# A helical minibinder against an archaeal nucleotidyl transferase domain

A tryptophan lies at the heart of this site, on a helical face of a polymerase nucleotidyl transferase domain-containing protein from the TACK group. The binder is a 65-residue, three-helix miniprotein. All structures here are modeled, and the effects on binding are estimates untested by experiment.

Target sequence: MQLKELLEEVGLKLDEVIGVIKFGSRVKGYFHESSDEDILVIVRSDKGGVYQKEGRHFLVISMQDFIEEVLRTSPLISAVLSGYEIVYARYPVYFWVERAEEALKKAGSVHVDKGGVRVFARS

Starting binder: NDDEDMKDFAKALKKVIKKYEKKSKKLSRRTKKRLKEFKAILALIEQFMEEGGSFEELMEALRRL

Predicted starting complex, target first:
Amino acid sequence: MQLKELLEEVGLKLDEVIGVIKFGSRVKGYFHESSDEDILVIVRSDKGGVYQKEGRHFLVISMQDFIEEVLRTSPLISAVLSGYEIVYARYPVYFWVERAEEALKKAGSVHVDKGGVRVFARS
Amino acid sequence: NDDEDMKDFAKALKKVIKKYEKKSKKLSRRTKKRLKEFKAILALIEQFMEEGGSFEELMEALRRL
């Protein structure tokens, strides 16, 4: 499914979005045919919510909330950083992902490209 | 554009910093350290926007923090 179609499912336009990141079991290769895709969508506005649509679990958060999740090393950020695929990002998102990886743990990280998928091995 | 992205980013970062400064005595040592790092990032972004450097120069400066 193309990025524009993914965003339309949650009522978002590309110009309000700064990042779209797939994560969870499908990215890490632990999925079944019935597994949902986990998708993090980071937006410029104060919009937020959890949406379930056609086998996809969308988590929509603001840029402020994303930065706060990084600051706190939240369960969400830990889950994303254990294995993710960046589908779309503006530079601020790339910066914070890199910073979060450094802040959590910088031990033996391995980036594995599985058709555009990056997976981390934590030690 | 990249300049607008960084302006929006600085605004969001400032809001997070202000929120957590109100809680500073209740924060863990690890979180306090991260808050100081976030303040340094904000200061660098604001300086770069004021002085008019290129986006790539800003990104390189941020990576050194």
């Amino acid at each position: 499914m193309q990025l524009k179609e993914l965003l339309e499912e949650v009522g978002l336009k590309l110009d309000e979005v700064i990042g779209v990141i797939k994560f969870g079991s499908r990215v890490k290769g632990y999925f079944h045919e019935s597994s949902d895709e986990d998708i993090l969508v980071i937006v410029r506005s104060d919009k937020g919510g959890v949406y379930q649509k056609e086998g996809r679990h969308f988590l929509v958060i603001s840029m402020q909330d994303f930065i706060e999740e990084v600051l706190r090393t939240s369960p969400l950020i830990s889950a994303v950083l254990s294995g993710y695929e960046i589908v779309y990002a503006r530079y601020p998102v790339y910066f914070w992902v890199e910073r979060a990886e450094e802040a959590l743990k910088k031990a033996g990280s391995v980036h594995v490209d599985k058709g555009g998928v990056r997976v981390f091995a934590r030690s | 554009n990249d300049d607008e992205d960084m302006k929006d980013f600085a605004k969001a970062l400032k809001k997070v910093i202000k929120k957590y400064e109100k809680k500073s005595k209740k924060l863990s040592r690890r979180t306090k350290k991260r808050l100081k790092e976030f303040k340094a990032i904000l200061a660098l972004i604001e300086q770069f926007m004021e002085e008019g450097g290129s986006f790539e120069e800003l990104m390189e400066a941020l990576r050194r923090l």

That tryptophan, W96, forms a hydrophobic patch with the target's M63, I67, L71, P92 and F95. Target R44 and R90 flank one end, E68 and R72 the other. Each mutant edits the parent sequence, the best binder so far, and is compared with it.

## Helix 2 and target L71

Once Y20V, F38Y and L65I are introduced, the binder is predicted to be neither tighter nor weaker, so the parent stays. Binder Y38 keeps the phenylalanine's packing on target I67, L71 and W96 and adds a hydrogen bond to the L71 backbone. Binder V20 retains only target L71, giving up E68 and R72, so gain and loss may cancel.

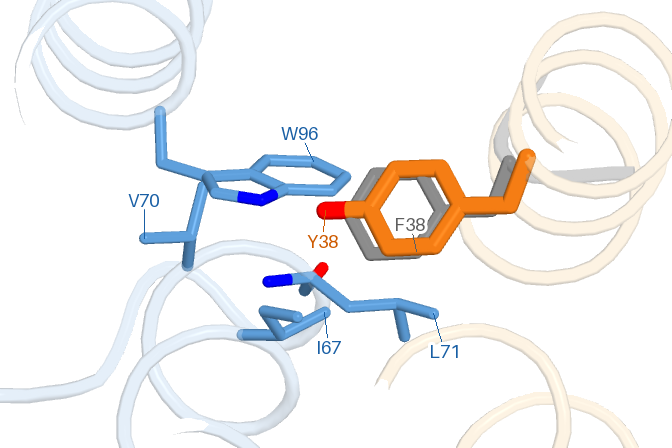
F38Y near target I67, L71 and W96, with the old side chain gray, the new one orange and target residues blue. In every panel, a dashed line is a polar contact in that particular model; only those that persist from model to model count as bonds in the text.

The predicted effect of F38Y, L44T and F55M is favorable, and this mutant becomes the parent sequence. Binder Y38 makes the same hydrogen bond, now with Y20 intact. Binder M55 replaces phenylalanine against target Y91, while position 44 stays off the interface. The three edits share the credit.

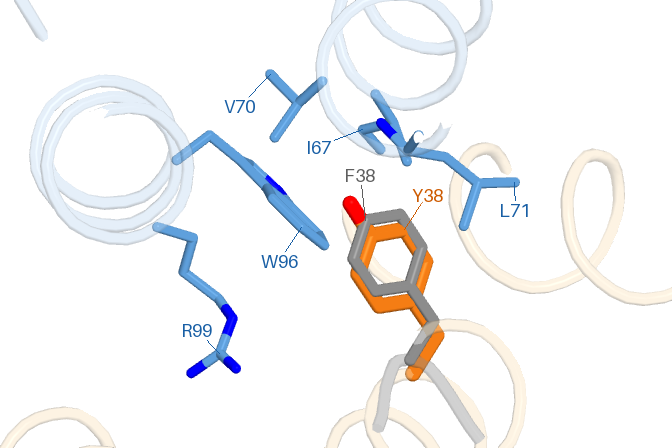
F38Y beside target I67, L71 and W96.

## The hydrophobic patch around target W96

The binder with L13F and I41M is expected to underperform the parent. Binder F13 keeps target W96 but loses I67, while M41 meets target F95 as isoleucine did. A rigid ring may fit position 13 less well than leucine.

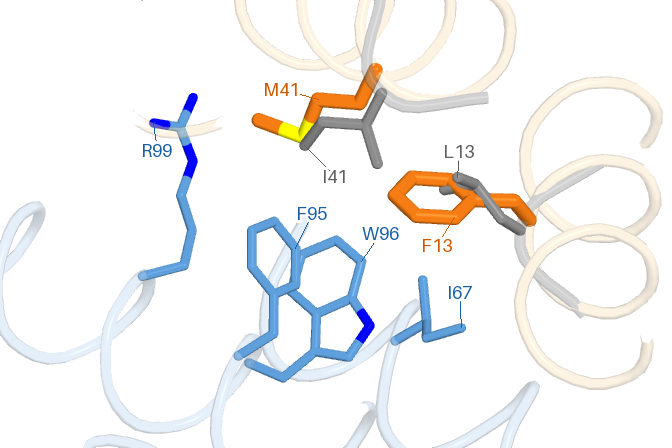
L13F and I41M near target I67, F95 and W96.

Our model estimates that F9M, L13R and R63H greatly diminish binding. It cannot place this binder reliably, so there are no new contacts to read. Putting arginine's charge where leucine covered target I67 and W96 is a plausible cause.

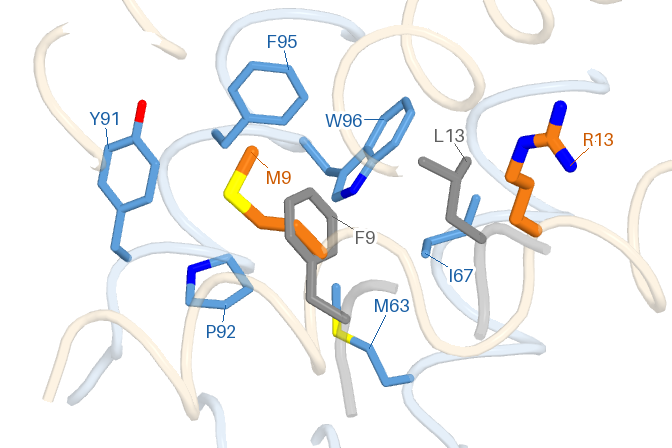
F9M and L13R by target M63, I67, F95 and W96.

The F9L, Y38I variant's affinity probably stays level with the parent's, which we keep. Binder L9 holds target M63, P92 and W96 but drops I67 and F95, and I38 reaches only target L71. The thinner contacts do not explain the tie, but neither binder ring seems essential.

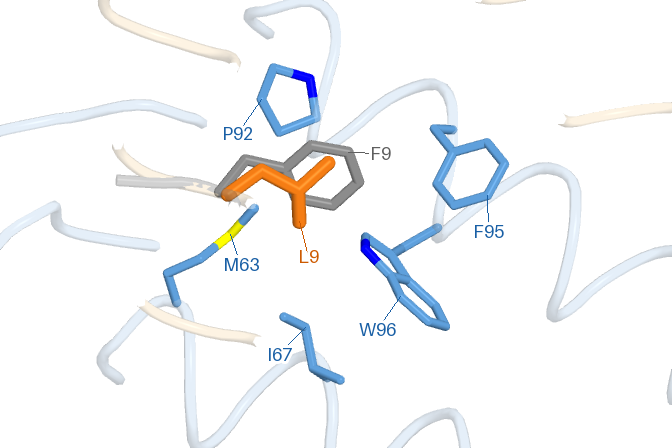
F9L near target M63, P92 and W96.

If A12G and Y38W are made, binding is likely to be far poorer. Binder G12 lacks the methyl group that rested on target M63 and Q64, and glycine tends to destabilize helices. Binder W38, perhaps too bulky, keeps only target L71, against which binder Y20 and R34 no longer pack.

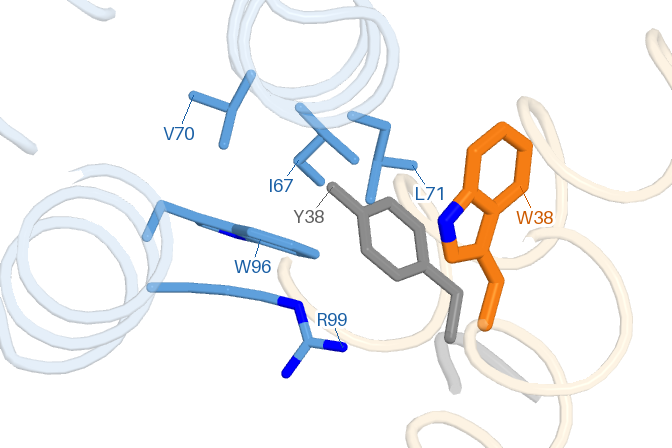
Y38W beside target I67, L71 and W96.

## Along helix 1

With Y20Q and R30M introduced, the modeled binder is neither tighter nor weaker, and the parent stands. Binder Q20, like valine earlier, touches only target L71, and position 30 had merely grazed target A107. The tyrosine's contacts with target E68 and R72 appear dispensable.

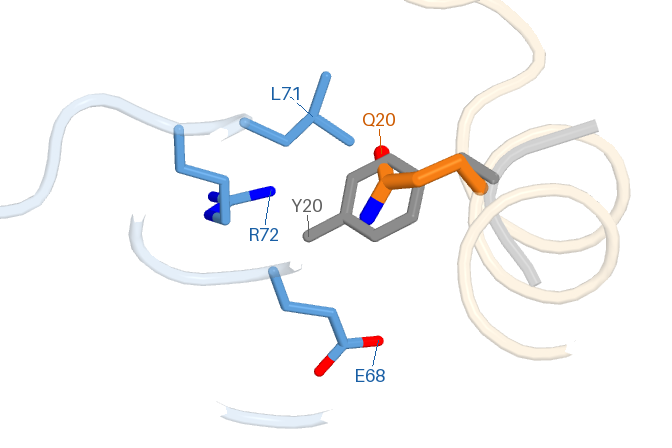
Y20Q near target E68, L71 and R72.

The computed effect of D5M and V16A is neutral, and neither is kept. Binder M5 forfeits salt bridges to target R44 and R90 but still packs on R90 and P92. Binder A16 only skims target Q64, I67 and E68. New contacts elsewhere, including binder F9 on target I18, may compensate.

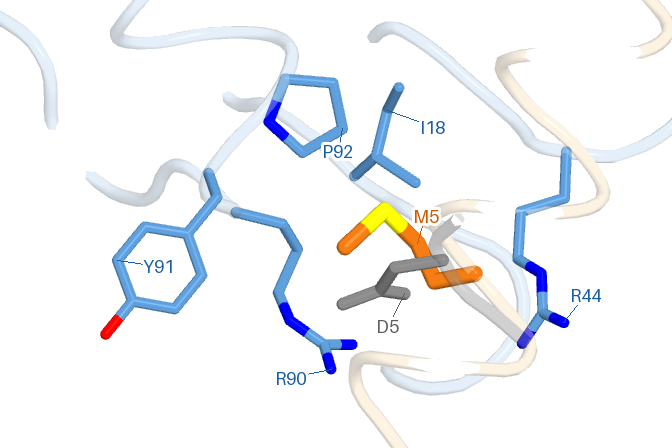
D5M near target R44, R90 and P92.

The binder with N1Q, A12W and V16I is predicted to fall far short of the parent. Binder W12 leaves target Q64 for I18 and P92, and I16 loses target E68. Binder F9 comes off target M63 and I67, suggesting that the large indole crowds its neighbor.

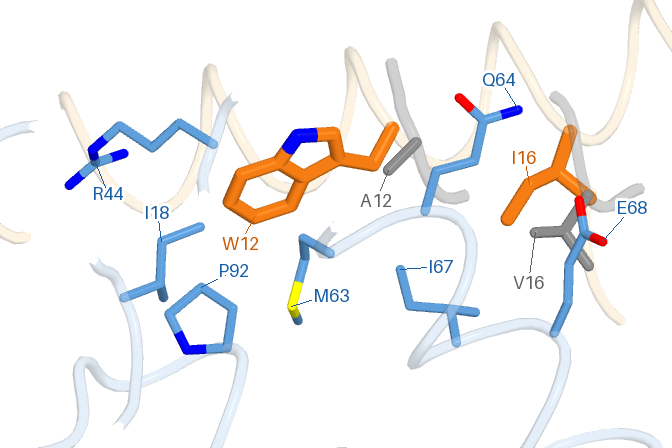
A12W and V16I near target I18, M63, Q64 and I67.

## The center of the patch

Our model estimates that F9M and Y38M boost binding, making this the new parent sequence. Binder M9 covers target M63, P92, F95 and W96, though no longer I67. Binder M38 keeps target I67, L71 and W96 without the hydrogen bond. Flexible methionines may mold to this surface better than rings, and F9M alone looks unlikely to explain the earlier collapse.

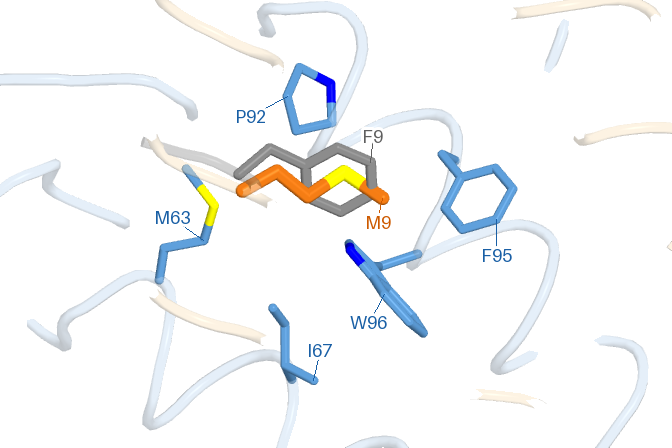
F9M near target M63, P92, F95 and W96.

The K11R, M38Y variant's affinity probably matches that of the parent, which stays. Binder Y38 regains its hydrogen bond to target L71, and position 11 makes no lasting contact. The tie hints that position 9 mattered more in the preceding gain.

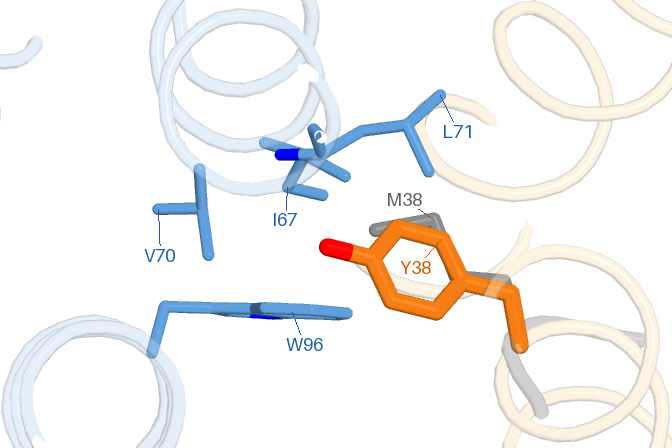
M38Y beside target I67, L71 and W96.

## The charged ends and the helix between them

If Y20R, R30L and R34N are made, binding is likely to be much poorer. Binder R20 pairs with target E68, and L30 stays clear of the target. Binder N34 loses the arginine's packing on target L71 and its hydrogen bonds to the L71 backbone and T73, and the binder shifts. Since positions 20 and 30 tolerated other edits, I suspect R34N.

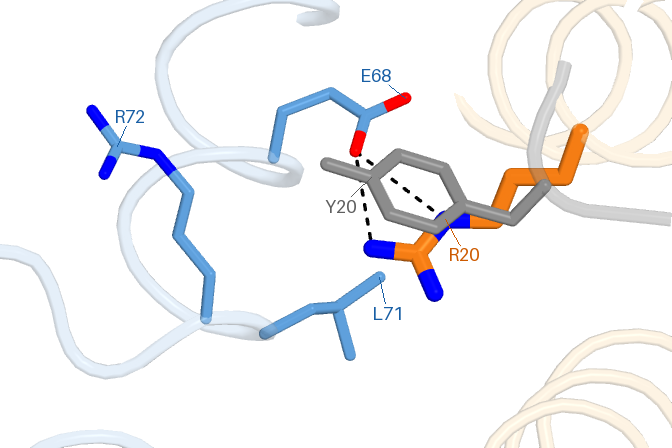
Y20R near target E68, L71 and R72.

Once D5E, M6R and K19H are introduced, the binder is predicted to be weaker. Binder E5 bridges to target R90 but not R44, R6 abandons target Y91, and H19 loses lysine's salt bridge to target E68. The binder moves, taking M9 off target M63 and W96, which may be the larger cost.

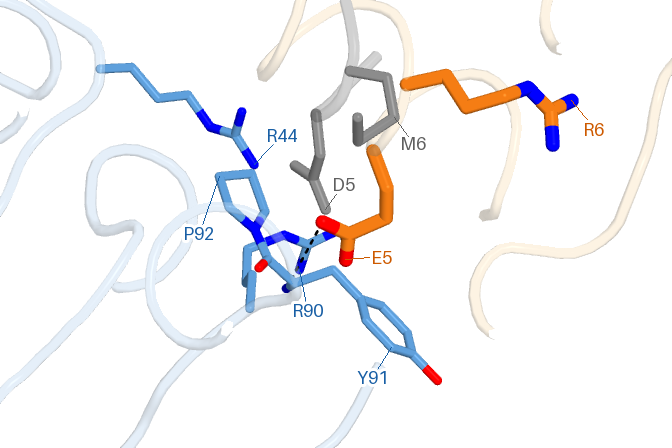
D5E and M6R near target R44, R90 and Y91.

The estimated effect of N1P, M9F and A12I is strongly detrimental. Binder P1 and F9 both meet target Y91, while F9 trades P92 and F95 for I67. Binder I12 also reaches target I67, but binder D2 loses target R90. Phenylalanine served at position 9 before, so the branched side chain at 12 is a likelier culprit.

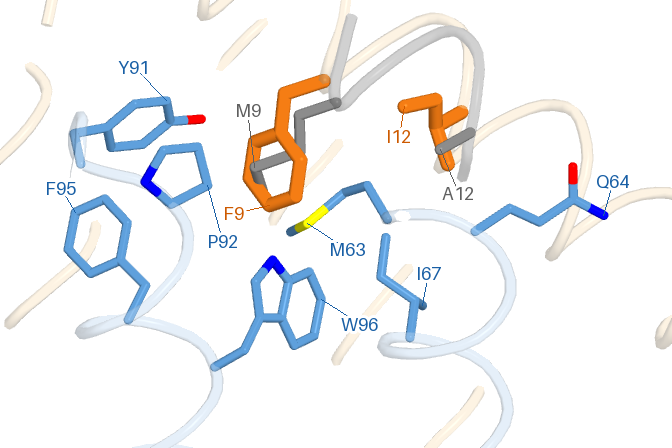
M9F and A12I near target M63, Q64, I67 and W96.

The binder with D5N, L13W and K19R is expected to underperform the parent badly. Binder N5 replaces its salt bridges with a hydrogen bond to target R90, W13 spreads across target I67, L71 and W96, and R19 pairs with target D65 and E68. Yet the binder shifts and its M9 leaves target M63, perhaps because W13 is too large.

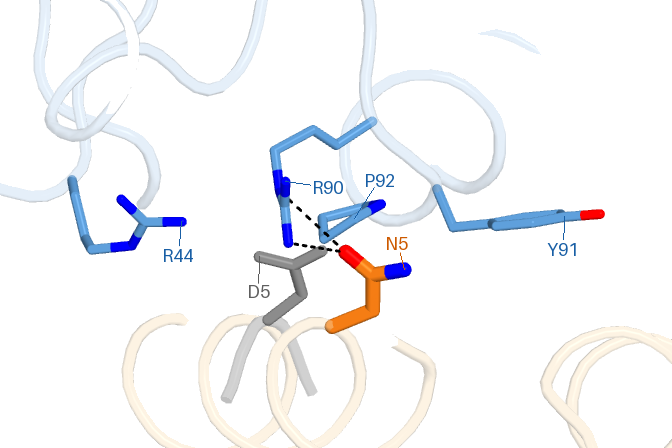
D5N near target R44, R90 and P92.

Our model estimates that D8W, V16P and L65R sharply diminish binding. Binder W8 exchanges a salt bridge to target R44 for packing on I18 and R44. Binder P16 keeps only target E68, losing Q64 and I67, and proline probably distorts the helix. Binder R65 brings positive charge near target R99, another possible penalty.

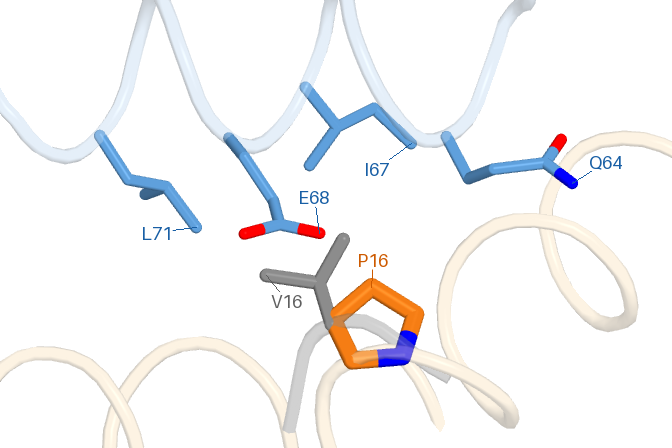
V16P near target Q64, I67 and E68.

The N1D, D5E, R34E variant's affinity probably sinks far below the parent's. Binder D1 only brushes target R90, and E5 again misses target R44. Binder E34 scarcely reaches target L71, its hydrogen bonds gone, and the binder shifts. This again suggests that R34 holds helix 2 in place.

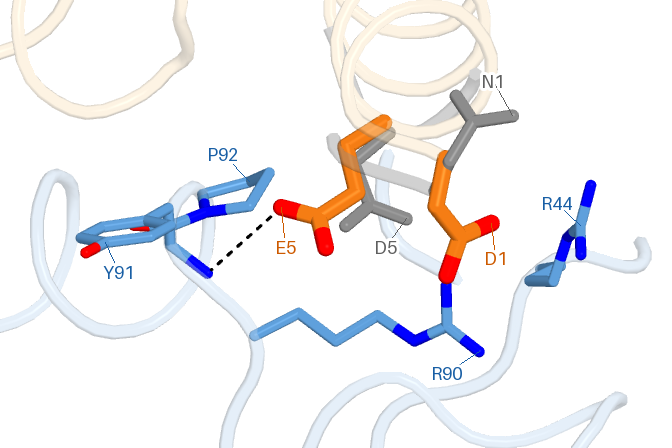
N1D and D5E near target R44, R90 and Y91.

## Helices 2 and 3 beside target R99

If M38Y and R64K are made, binding is likely to be comparable, so the parent stays. Binder Y38 restores its hydrogen bond to target L71, and position 64 remains off the interface. Target R99 loses the backbone of binder L62 but gains binder E37, possibly an even trade.

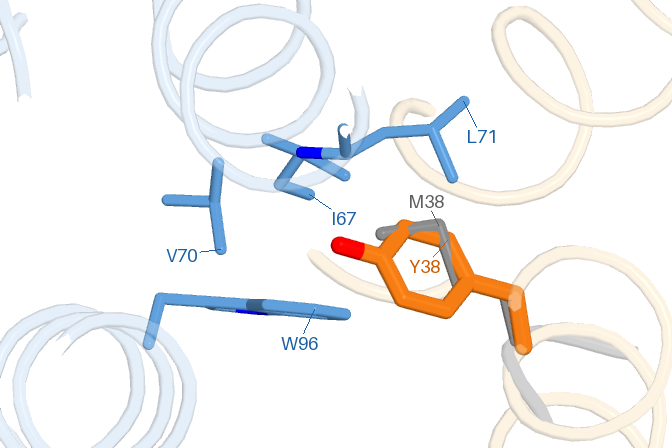
M38Y beside target I67, L71 and W96.

With K11R and L65I introduced, predicted binding is neither tighter nor weaker, and neither edit is kept. Binder R11 has no stable partner, and I65, like leucine, only grazes target R99. Little is expected from conservative edits at such peripheral positions.

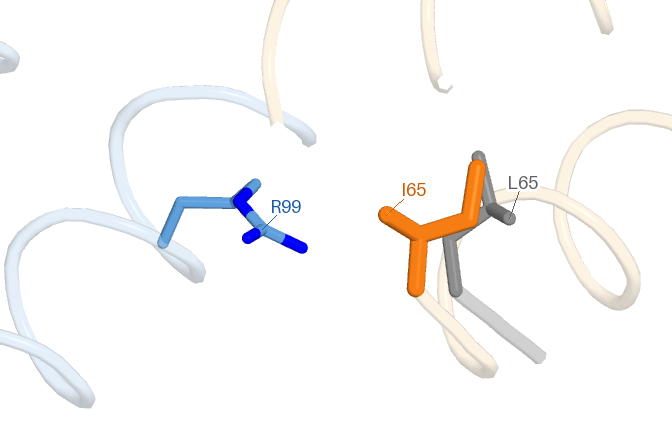
L65I near target R99.

## What this target wants

The best design carries F9M, F38M, L44T and F55M. It has a confidently modeled interface and is predicted to bind better than the starting binder.

Best sequence: NDDEDMKDMAKALKKVIKKYEKKSKKLSRRTKKRLKEMKAILATIEQFMEEGGSMEELMEALRRL

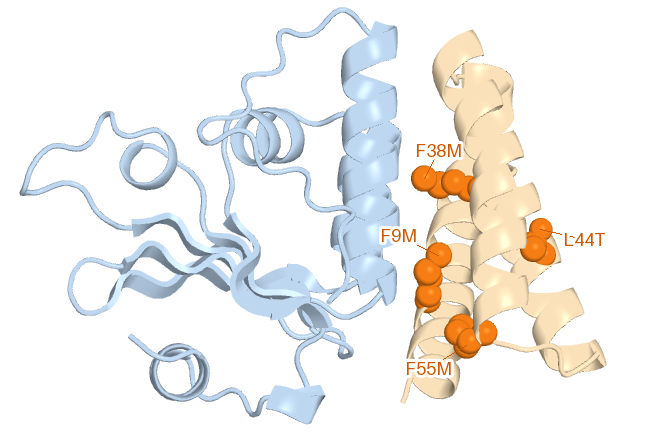
The final complex, with the target pale blue, the binder pale orange and side chains changed from the start as orange spheres.

The predictions favor hydrophobic side chains over the target's W96 patch: methionine at binder position 9, leucine at 13, isoleucine at 41, and methionine or tyrosine at 38. They favor alanine at binder position 12, against target M63 and Q64, and arginine at 34, reaching target L71 and T73. Binder D2, D5 and D8 complement target R44 and R90, although position 5 can also take methionine. Binder position 20 accepts valine or glutamine, and 16 accepts alanine.

Most edits came in groups, so the cautions are inferences. The predictions argue against glycine or bulk at binder position 12, rings or charge at 13, proline at 16, tryptophan at 38 and loss of R34. They favor a snug fit that keeps the helices seated over larger side chains that merely reach more of the target.